Interviewer: What surface of the target does this nanobody cover?

Designer: A mostly helical patch, with adjoining loops, on a bacterial leucine rich repeat variant protein. All structures and binding outcomes here are computed, not measured.

Interviewer: The target sequence is: MFKGGISEEQNKDWFSDYIDAGSEFLDQQSVESIERLSMHAAPRVRRRLAENACCPQAILERLSRDSDAEVRSAVAANPATPVDLVFALALDTDATVRYAMAEDASLPAGVLRLLSRDDNPYVSCRARKTLALLRRKWRRSSEYAGQIIIGFPGTGNADDADHERSA

The starting nanobody is: QVQLVESGGGLVQAGGSLRLSCTASGRTLSIFIMAWFRQAPGKEREFLATVNWDSGSAYYMDSVKGRFTISRDKGKNTVYLQMDSLKPEDTAVYYCTAIVRDFDFILYWGQGTQVTVSS

Predicted structure:
Amino acid sequence: MFKGGISEEQNKDWFSDYIDAGSEFLDQQSVESIERLSMHAAPRVRRRLAENACCPQAILERLSRDSDAEVRSAVAANPATPVDLVFALALDTDATVRYAMAEDASLPAGVLRLLSRDDNPYVSCRARKTLALLRRKWRRSSEYAGQIIIGFPGTGNADDADHERSA
Amino acid sequence: QVQLVESGGGLVQAGGSLRLSCTASGRTLSIFIMAWFRQAPGKEREFLATVNWDSGSAYYMDSVKGRFTISRDKGKNTVYLQMDSLKPEDTAVYYCTAIVRDFDFILYWGQGTQVTVSS
Repeated sequence: MFKGGISEEQNKDWFSDYIDAGSEFLDQQSVESIERLSMHAAPRVRRRLAENACCPQAILERLSRDSDAEVRSAVAANPATPVDLVFALALDTDATVRYAMAEDASLPAGVLRLLSRDDNPYVSCRARKTLALLRRKWRRSSEYAGQIIIGFPGTGNADDADHERSA
Repeated sequence: QVQLVESGGGLVQAGGSLRLSCTASGRTLSIFIMAWFRQAPGKEREFLATVNWDSGSAYYMDSVKGRFTISRDKGKNTVYLQMDSLKPEDTAVYYCTAIVRDFDFILYWGQGTQVTVSS
């Protein structure tokens, strides 16, 4: 009895409480339970699953095809998502997905540089701002650690630096 | 410098099938992902499917899953889109794209091939 199965009502209550409270302990759930959550009718539930760092890769692959753009954006932001899937999500038809990715400084620089050339000017402009922020953080971190920042724009290298800076 | 050339488009009756091909060429070609898009008249371009070049793993938007199949032939640097059970709504210009590894990841586009599905 104390090891007994979880009723449907207890299963619902547990999921709502844990997901809404930001529970990150999906690794204690059965594969079957996680699969049911990935097919839940409410996009908020599927999004919370996609946001969980312990979400299995197979589930992230399914959720990358989700009808809801916020679910797909959550997949792109998840550090467990395979990098080739992140690149595929950078091709998403919905500019809101690509824009959410463009503002995410945690994504690989290669993805951000791909997005910096996006046909949608809001996406490409945002990706360039995110890349500029990362460059400033890298420069400050290098100065704090005593590292020399070698000539990017403005160090006197005329050709490439002049084109970027004079624009 | 990568060039993508699509072929296999044309006119087909509803319920029919077409197979699109896209061949990539260029010096030191290192393909990461190839993909298909389409654009119907008066509509935005629509992403359809990708294939990972090394693994062959395919990923589809729900709109085409079950009717369209993406595949690749690494030896020919060619990606395919097999389109079955075609509908007039599938009428569009179909574009091949590739993400290529060249110091960075660069997206290339083909010129497109017309697919027309008559009722």

With each chain numbered sequentially, not by an antibody scheme, what touches what?

Designer: The binder's F32, I99 and F105 rest against target F87, and its F47, I99 and L107 against target L91. Target D84, R113, R117 and D119 supply polar contacts.

Interviewer: How does F105W/L107F stack up against the starting design?

Designer: Far behind it in predicted binding. In CDR3, F105 covers target F87 and makes a backbone hydrogen bond to target R117, while L107 meets target L91. The variant has no reliable pose. Enlarging both residues may crowd the interface, but neither can be blamed alone.

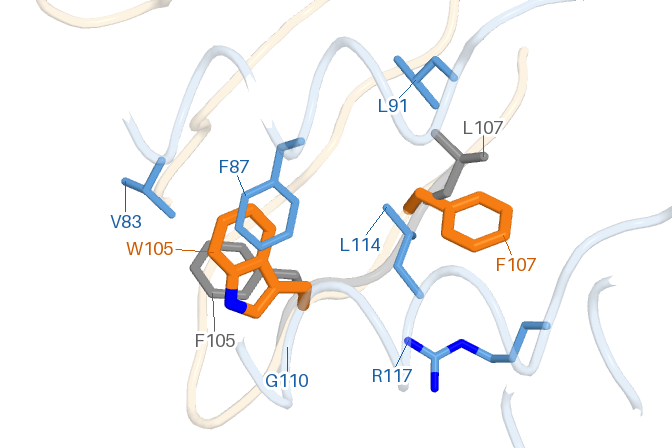
F105W/L107F on the earlier pose near target F87 and L91, with old side chains gray, new ones orange and target residues blue. Only one of the repeated predictions is pictured each time, with dashes for its possible hydrogen bonds; the discussion ignores those that don't recur across predictions.

Interviewer: Would D104G/I106Y be preferred for engaging the target?

Designer: No, the starting design is predicted to bind better. Its D104 forms a salt bridge with target R113, and its I106 grazes target L114 and R117. Glycine might make CDR3 too flexible, or tyrosine might fit poorly, but the variant's contacts are uncertain.

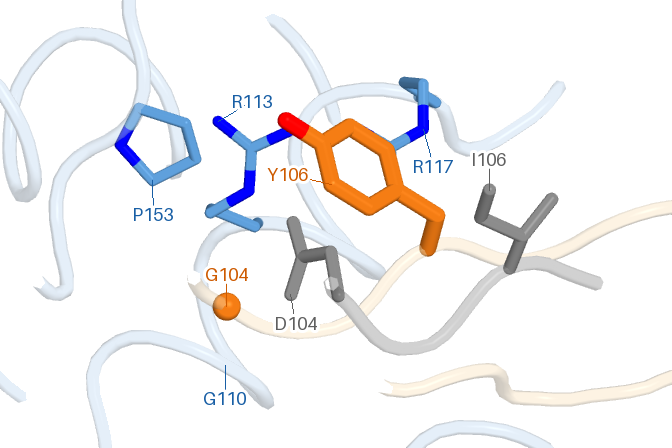
D104G/I106Y with target G110, R113 and R117.

Interviewer: Evaluate how I99T/F105M affects the binder.

Designer: It is expected to underperform the starting design badly. Both original CDR3 residues lie against target F87, and the variant cannot be placed with confidence. A smaller, polar threonine and the loss of a ring plausibly erode that hydrophobic cover.

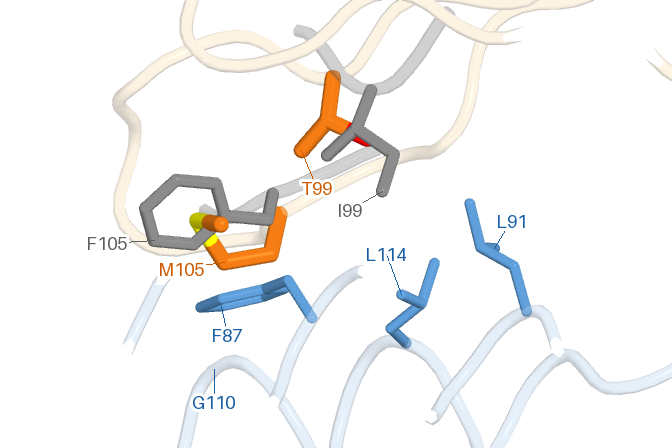
I99T/F105M with target F87, L91 and L114.

Interviewer: Would Y59E/F105S tighten or loosen the grip?

Designer: Loosen it greatly, by prediction, with no dependable pose. Y59 in CDR2 contacts target S64, R65 and A88, hydrogen bonding to that serine's backbone. Replacing both it and binder F105 with smaller polar residues probably sacrifices much packing.

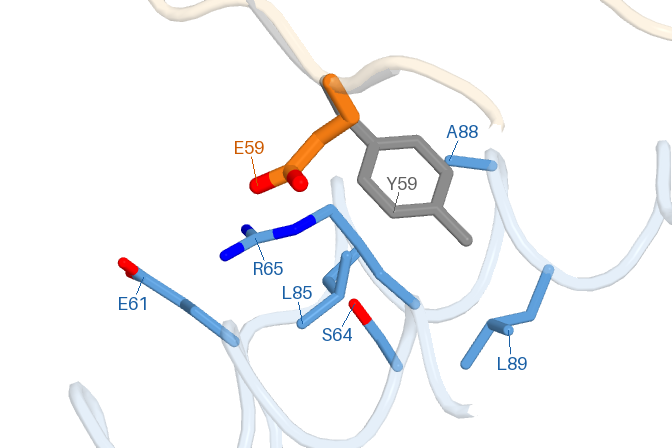
Y59E on the earlier pose, with target S64, R65 and A88.

Interviewer: Would you keep L29S/D104L or drop it?

Designer: Keep it; predicted binding improves greatly, making it the best design so far. Position 29 in CDR1 has no steady contact before or after. Binder position 104 trades its salt bridge with target R113 for a backbone hydrogen bond to target R117, and neighbouring F105 gains target G110. CDR3 may settle more favorably, though neither substitution is tested alone.

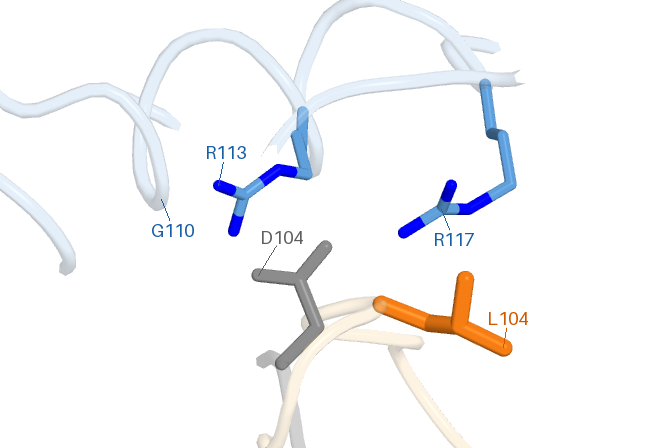
D104L with target G110, R113 and R117.

Interviewer: How does Y59L/I99S compare with that new best?

Designer: It falls far behind in modelled binding. Beforehand, binder Y59 leans on target L85, and binder I99 on target F87. No trustworthy pose emerges afterwards; the smaller side chains may leave gaps over those hydrophobic residues.

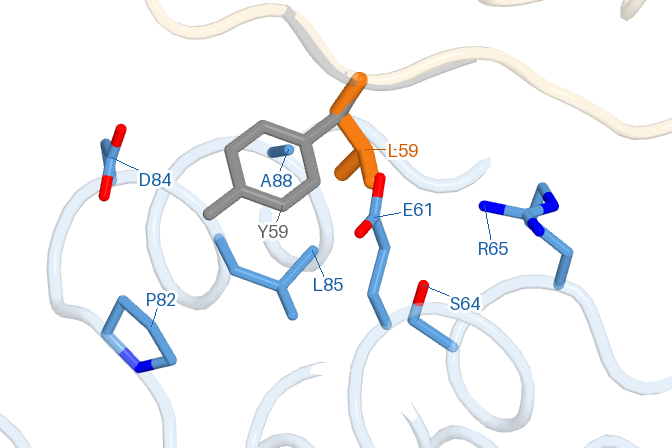
Y59L on the earlier pose, with target D84, L85 and A88.

Interviewer: Would I33Y/N52Y be the better choice?

Designer: No, the best design so far is predicted to bind far better. I33 in CDR1 touches target D84 and F87, while N52 in CDR2 brushes that same aspartate. Two tyrosines may be too bulky here, although the variant's placement is unresolved.

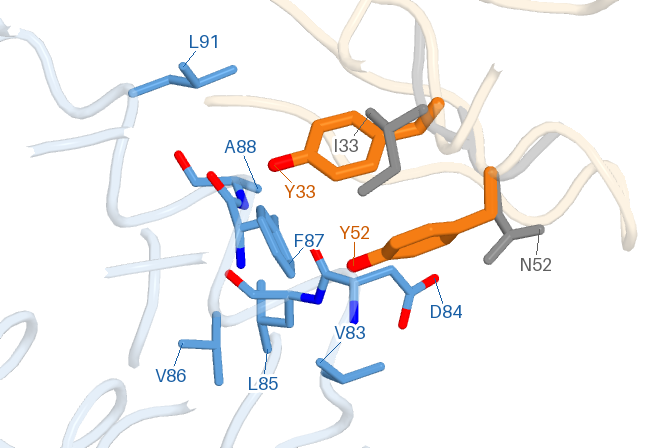
I33Y/N52Y on the earlier pose, with target D84 and F87.

Interviewer: What is your assessment of F32Y/L104Q?

Designer: It is predicted to outperform the best design so far, and carries forward. In CDR1, Y32 keeps a ring on target F87 and adds a hydrogen bond to target D84, as its hydroxyl allows. Binder Q104 retains the backbone bond to target R117. Elsewhere, binder Y59 bonds to target S64 and binder I106 settles against target R117, while binder I33 leaves target D84. The added bonds may help, but the credit cannot be divided.

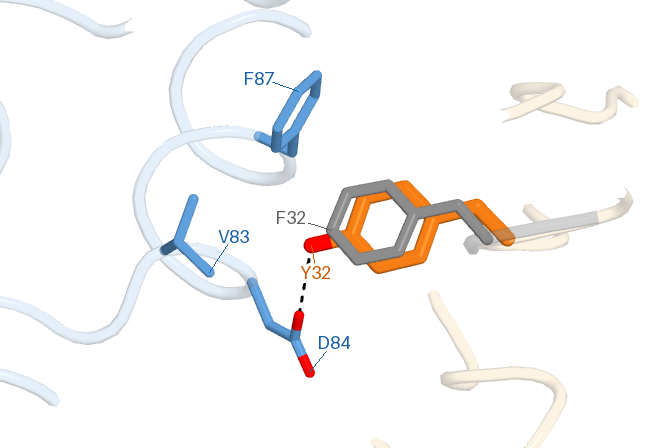
F32Y with target V83, D84 and F87.

Interviewer: Does S57N/F105W tighten or loosen the hold?

Designer: It tightens the predicted hold, so both substitutions stay. N57 in CDR2 just reaches target D84, where serine had no steady contact. Binder W105 keeps target F87 and G110 and adds target R113, suggesting its larger ring covers useful surface. Binder I33 regains target D84, and binder Y59 exchanges its bonds to target S64 for packing on target E61 and a bond to target D84, which binder Y32 gives up. The earlier setback with tryptophan may therefore reflect L107F or the different background.

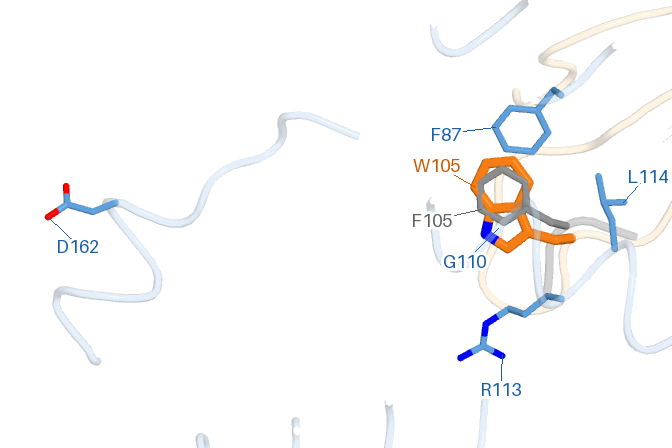
F105W with target F87, G110 and R113.

Interviewer: Keep or drop Y59I/R101Q?

Designer: Drop it; predicted binding suffers. Binder I59 still touches target D84, L85 and A88, but loses target E61 and the hydrogen bond to D84. Binder Y32 regains its bond to that aspartate as binder I33 slips off it. Position 101 in CDR3 has no steady contact either way, so losing the tyrosine is a plausible but unisolated cause.

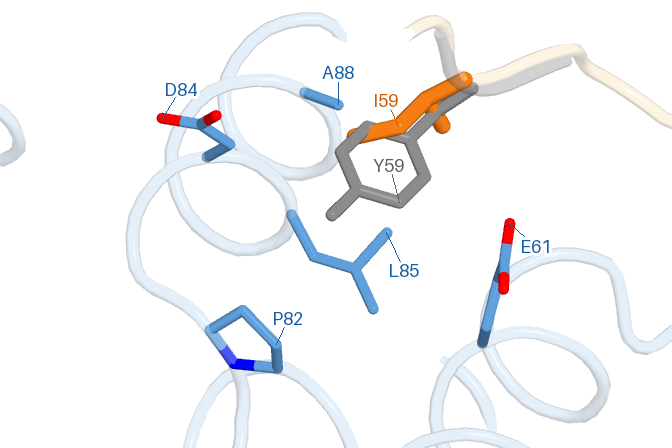
Y59I with target E61, D84, L85 and A88.

Interviewer: Where does Y32N/L107Q stand against the best design so far?

Designer: Far behind, in the predictions, and without a settled pose. Binder Y32 and L107 cover target F87 and L91 respectively, and polar amides are probably poor partners for those hydrophobic side chains.

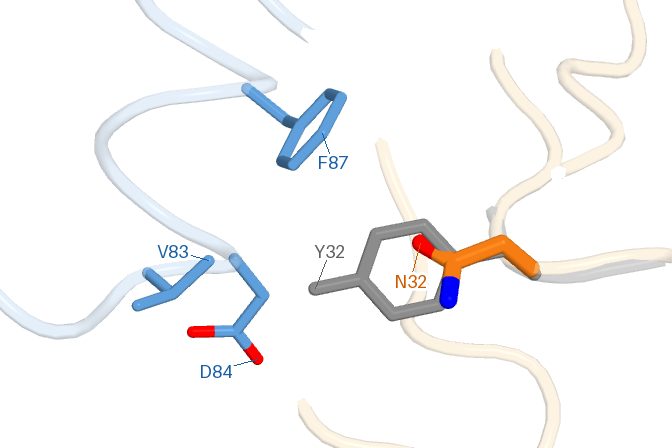
Y32N on the earlier pose, with target V83, D84 and F87.

Interviewer: Would you prefer T50G/F103W?

Designer: No, the best design so far is expected to bind better. In CDR2, glycine loses T50's contact with target A88. In CDR3, W103 keeps the backbone bond to target R113. Binder Y32 and M61 gain contacts with target D84 and D92, but binder Y59 and I106 lose target E61 and R117. The losses may outweigh the gains.

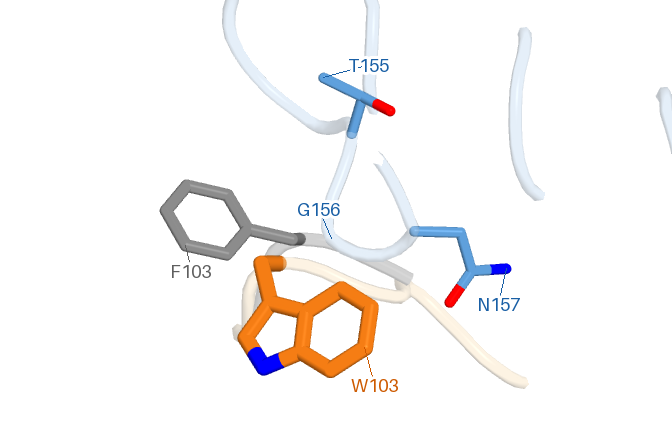
F103W with target T155, G156 and N157.

Interviewer: Evaluate S55Y/R101Y.

Designer: It is predicted to underperform by a wide margin, with no reliable placement. S55 in CDR2 only skims target D84, and binder R101 has no steady partner, so the contacts do not explain this result.

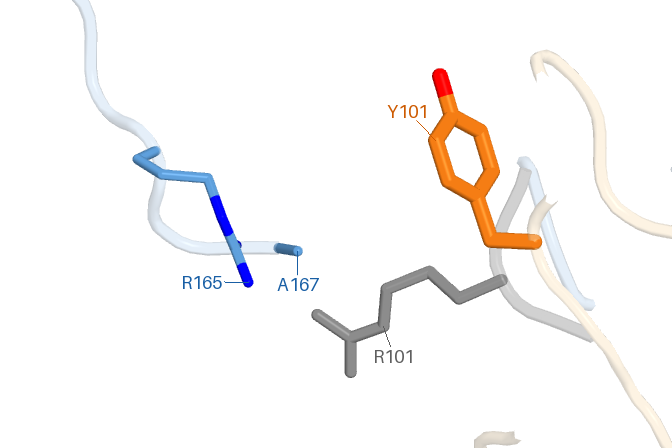
R101Y on the earlier pose, with target R165 and A167.

Interviewer: Would T50N/N52D tighten or loosen the grip?

Designer: Loosen it sharply, as computed. Binder T50 sits against target A88, and binder N52 hydrogen bonds to target D84. The new contacts are uncertain, but aspartate would replace a hydrogen bond donor with a negative charge beside another, which likely repels.

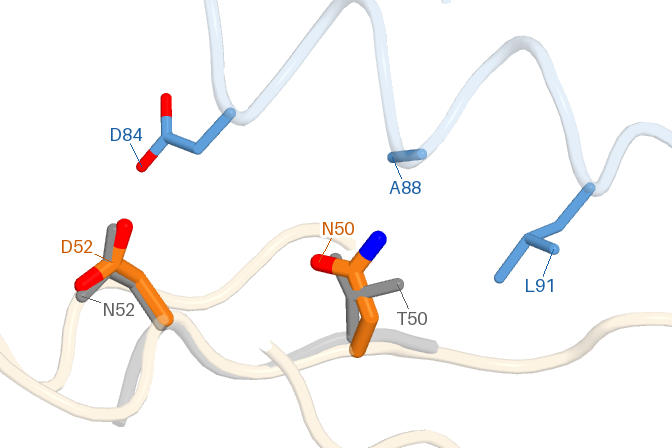
T50N/N52D on the earlier pose, with target D84, A88 and L91.

Interviewer: Would you keep T50L/Y59I?

Designer: Drop it; predicted binding suffers greatly. Binder L50 still meets target A88, but binder I59 again loses target E61 and the bond to target D84. Binder Y32 bonds to that aspartate, binder I33 leaves it, and binder I99 comes off target F87. The larger leucine may disturb nearby packing, compounding the loss of the tyrosine.

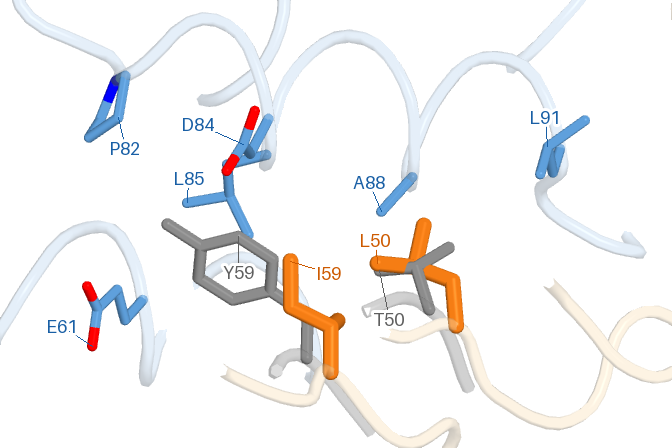
T50L/Y59I with target E61, D84 and A88.

Interviewer: Which design is best overall?

Designer: The one carrying L29S/F32Y/S57N/D104Q/F105W, which has a confidently modelled interface and is predicted to bind far better than the start.

Its sequence is: QVQLVESGGGLVQAGGSLRLSCTASGRTSSIYIMAWFRQAPGKEREFLATVNWDSGNAYYMDSVKGRFTISRDKGKNTVYLQMDSLKPEDTAVYYCTAIVRDFQWILYWGQGTQVTVSS

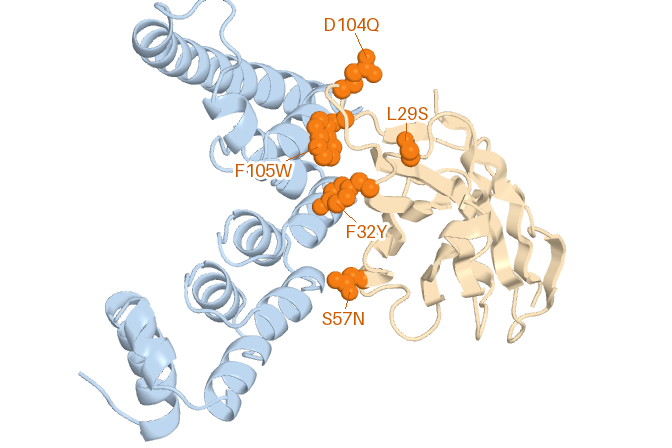
The whole final complex, with the target pale blue, the binder pale orange and side chains that differ from the start as orange spheres.

Interviewer: So what does this target want from a binder?

Designer: The predictions favor hydrophobic cover for target F87, from binder Y32, I33, I99 and W105, and for target L91, from binder F37, F47 and L107. They favor hydrogen bond donors, binder N52 and Y59, beside target D84, and a compact threonine at binder position 50 against target A88. Binder positions 103 and 104 hold target R113 and R117 through backbone bonds, so an acid at 104 appears unnecessary, while framework R45 pairs with target D119.

Because substitutions come in pairs, the warnings are inferences: avoid smaller polar residues at binder positions 32, 99 and 105, a polar replacement for L107, losing Y59, and added bulk or negative charge where the binder's I33 and N52 meet target D84.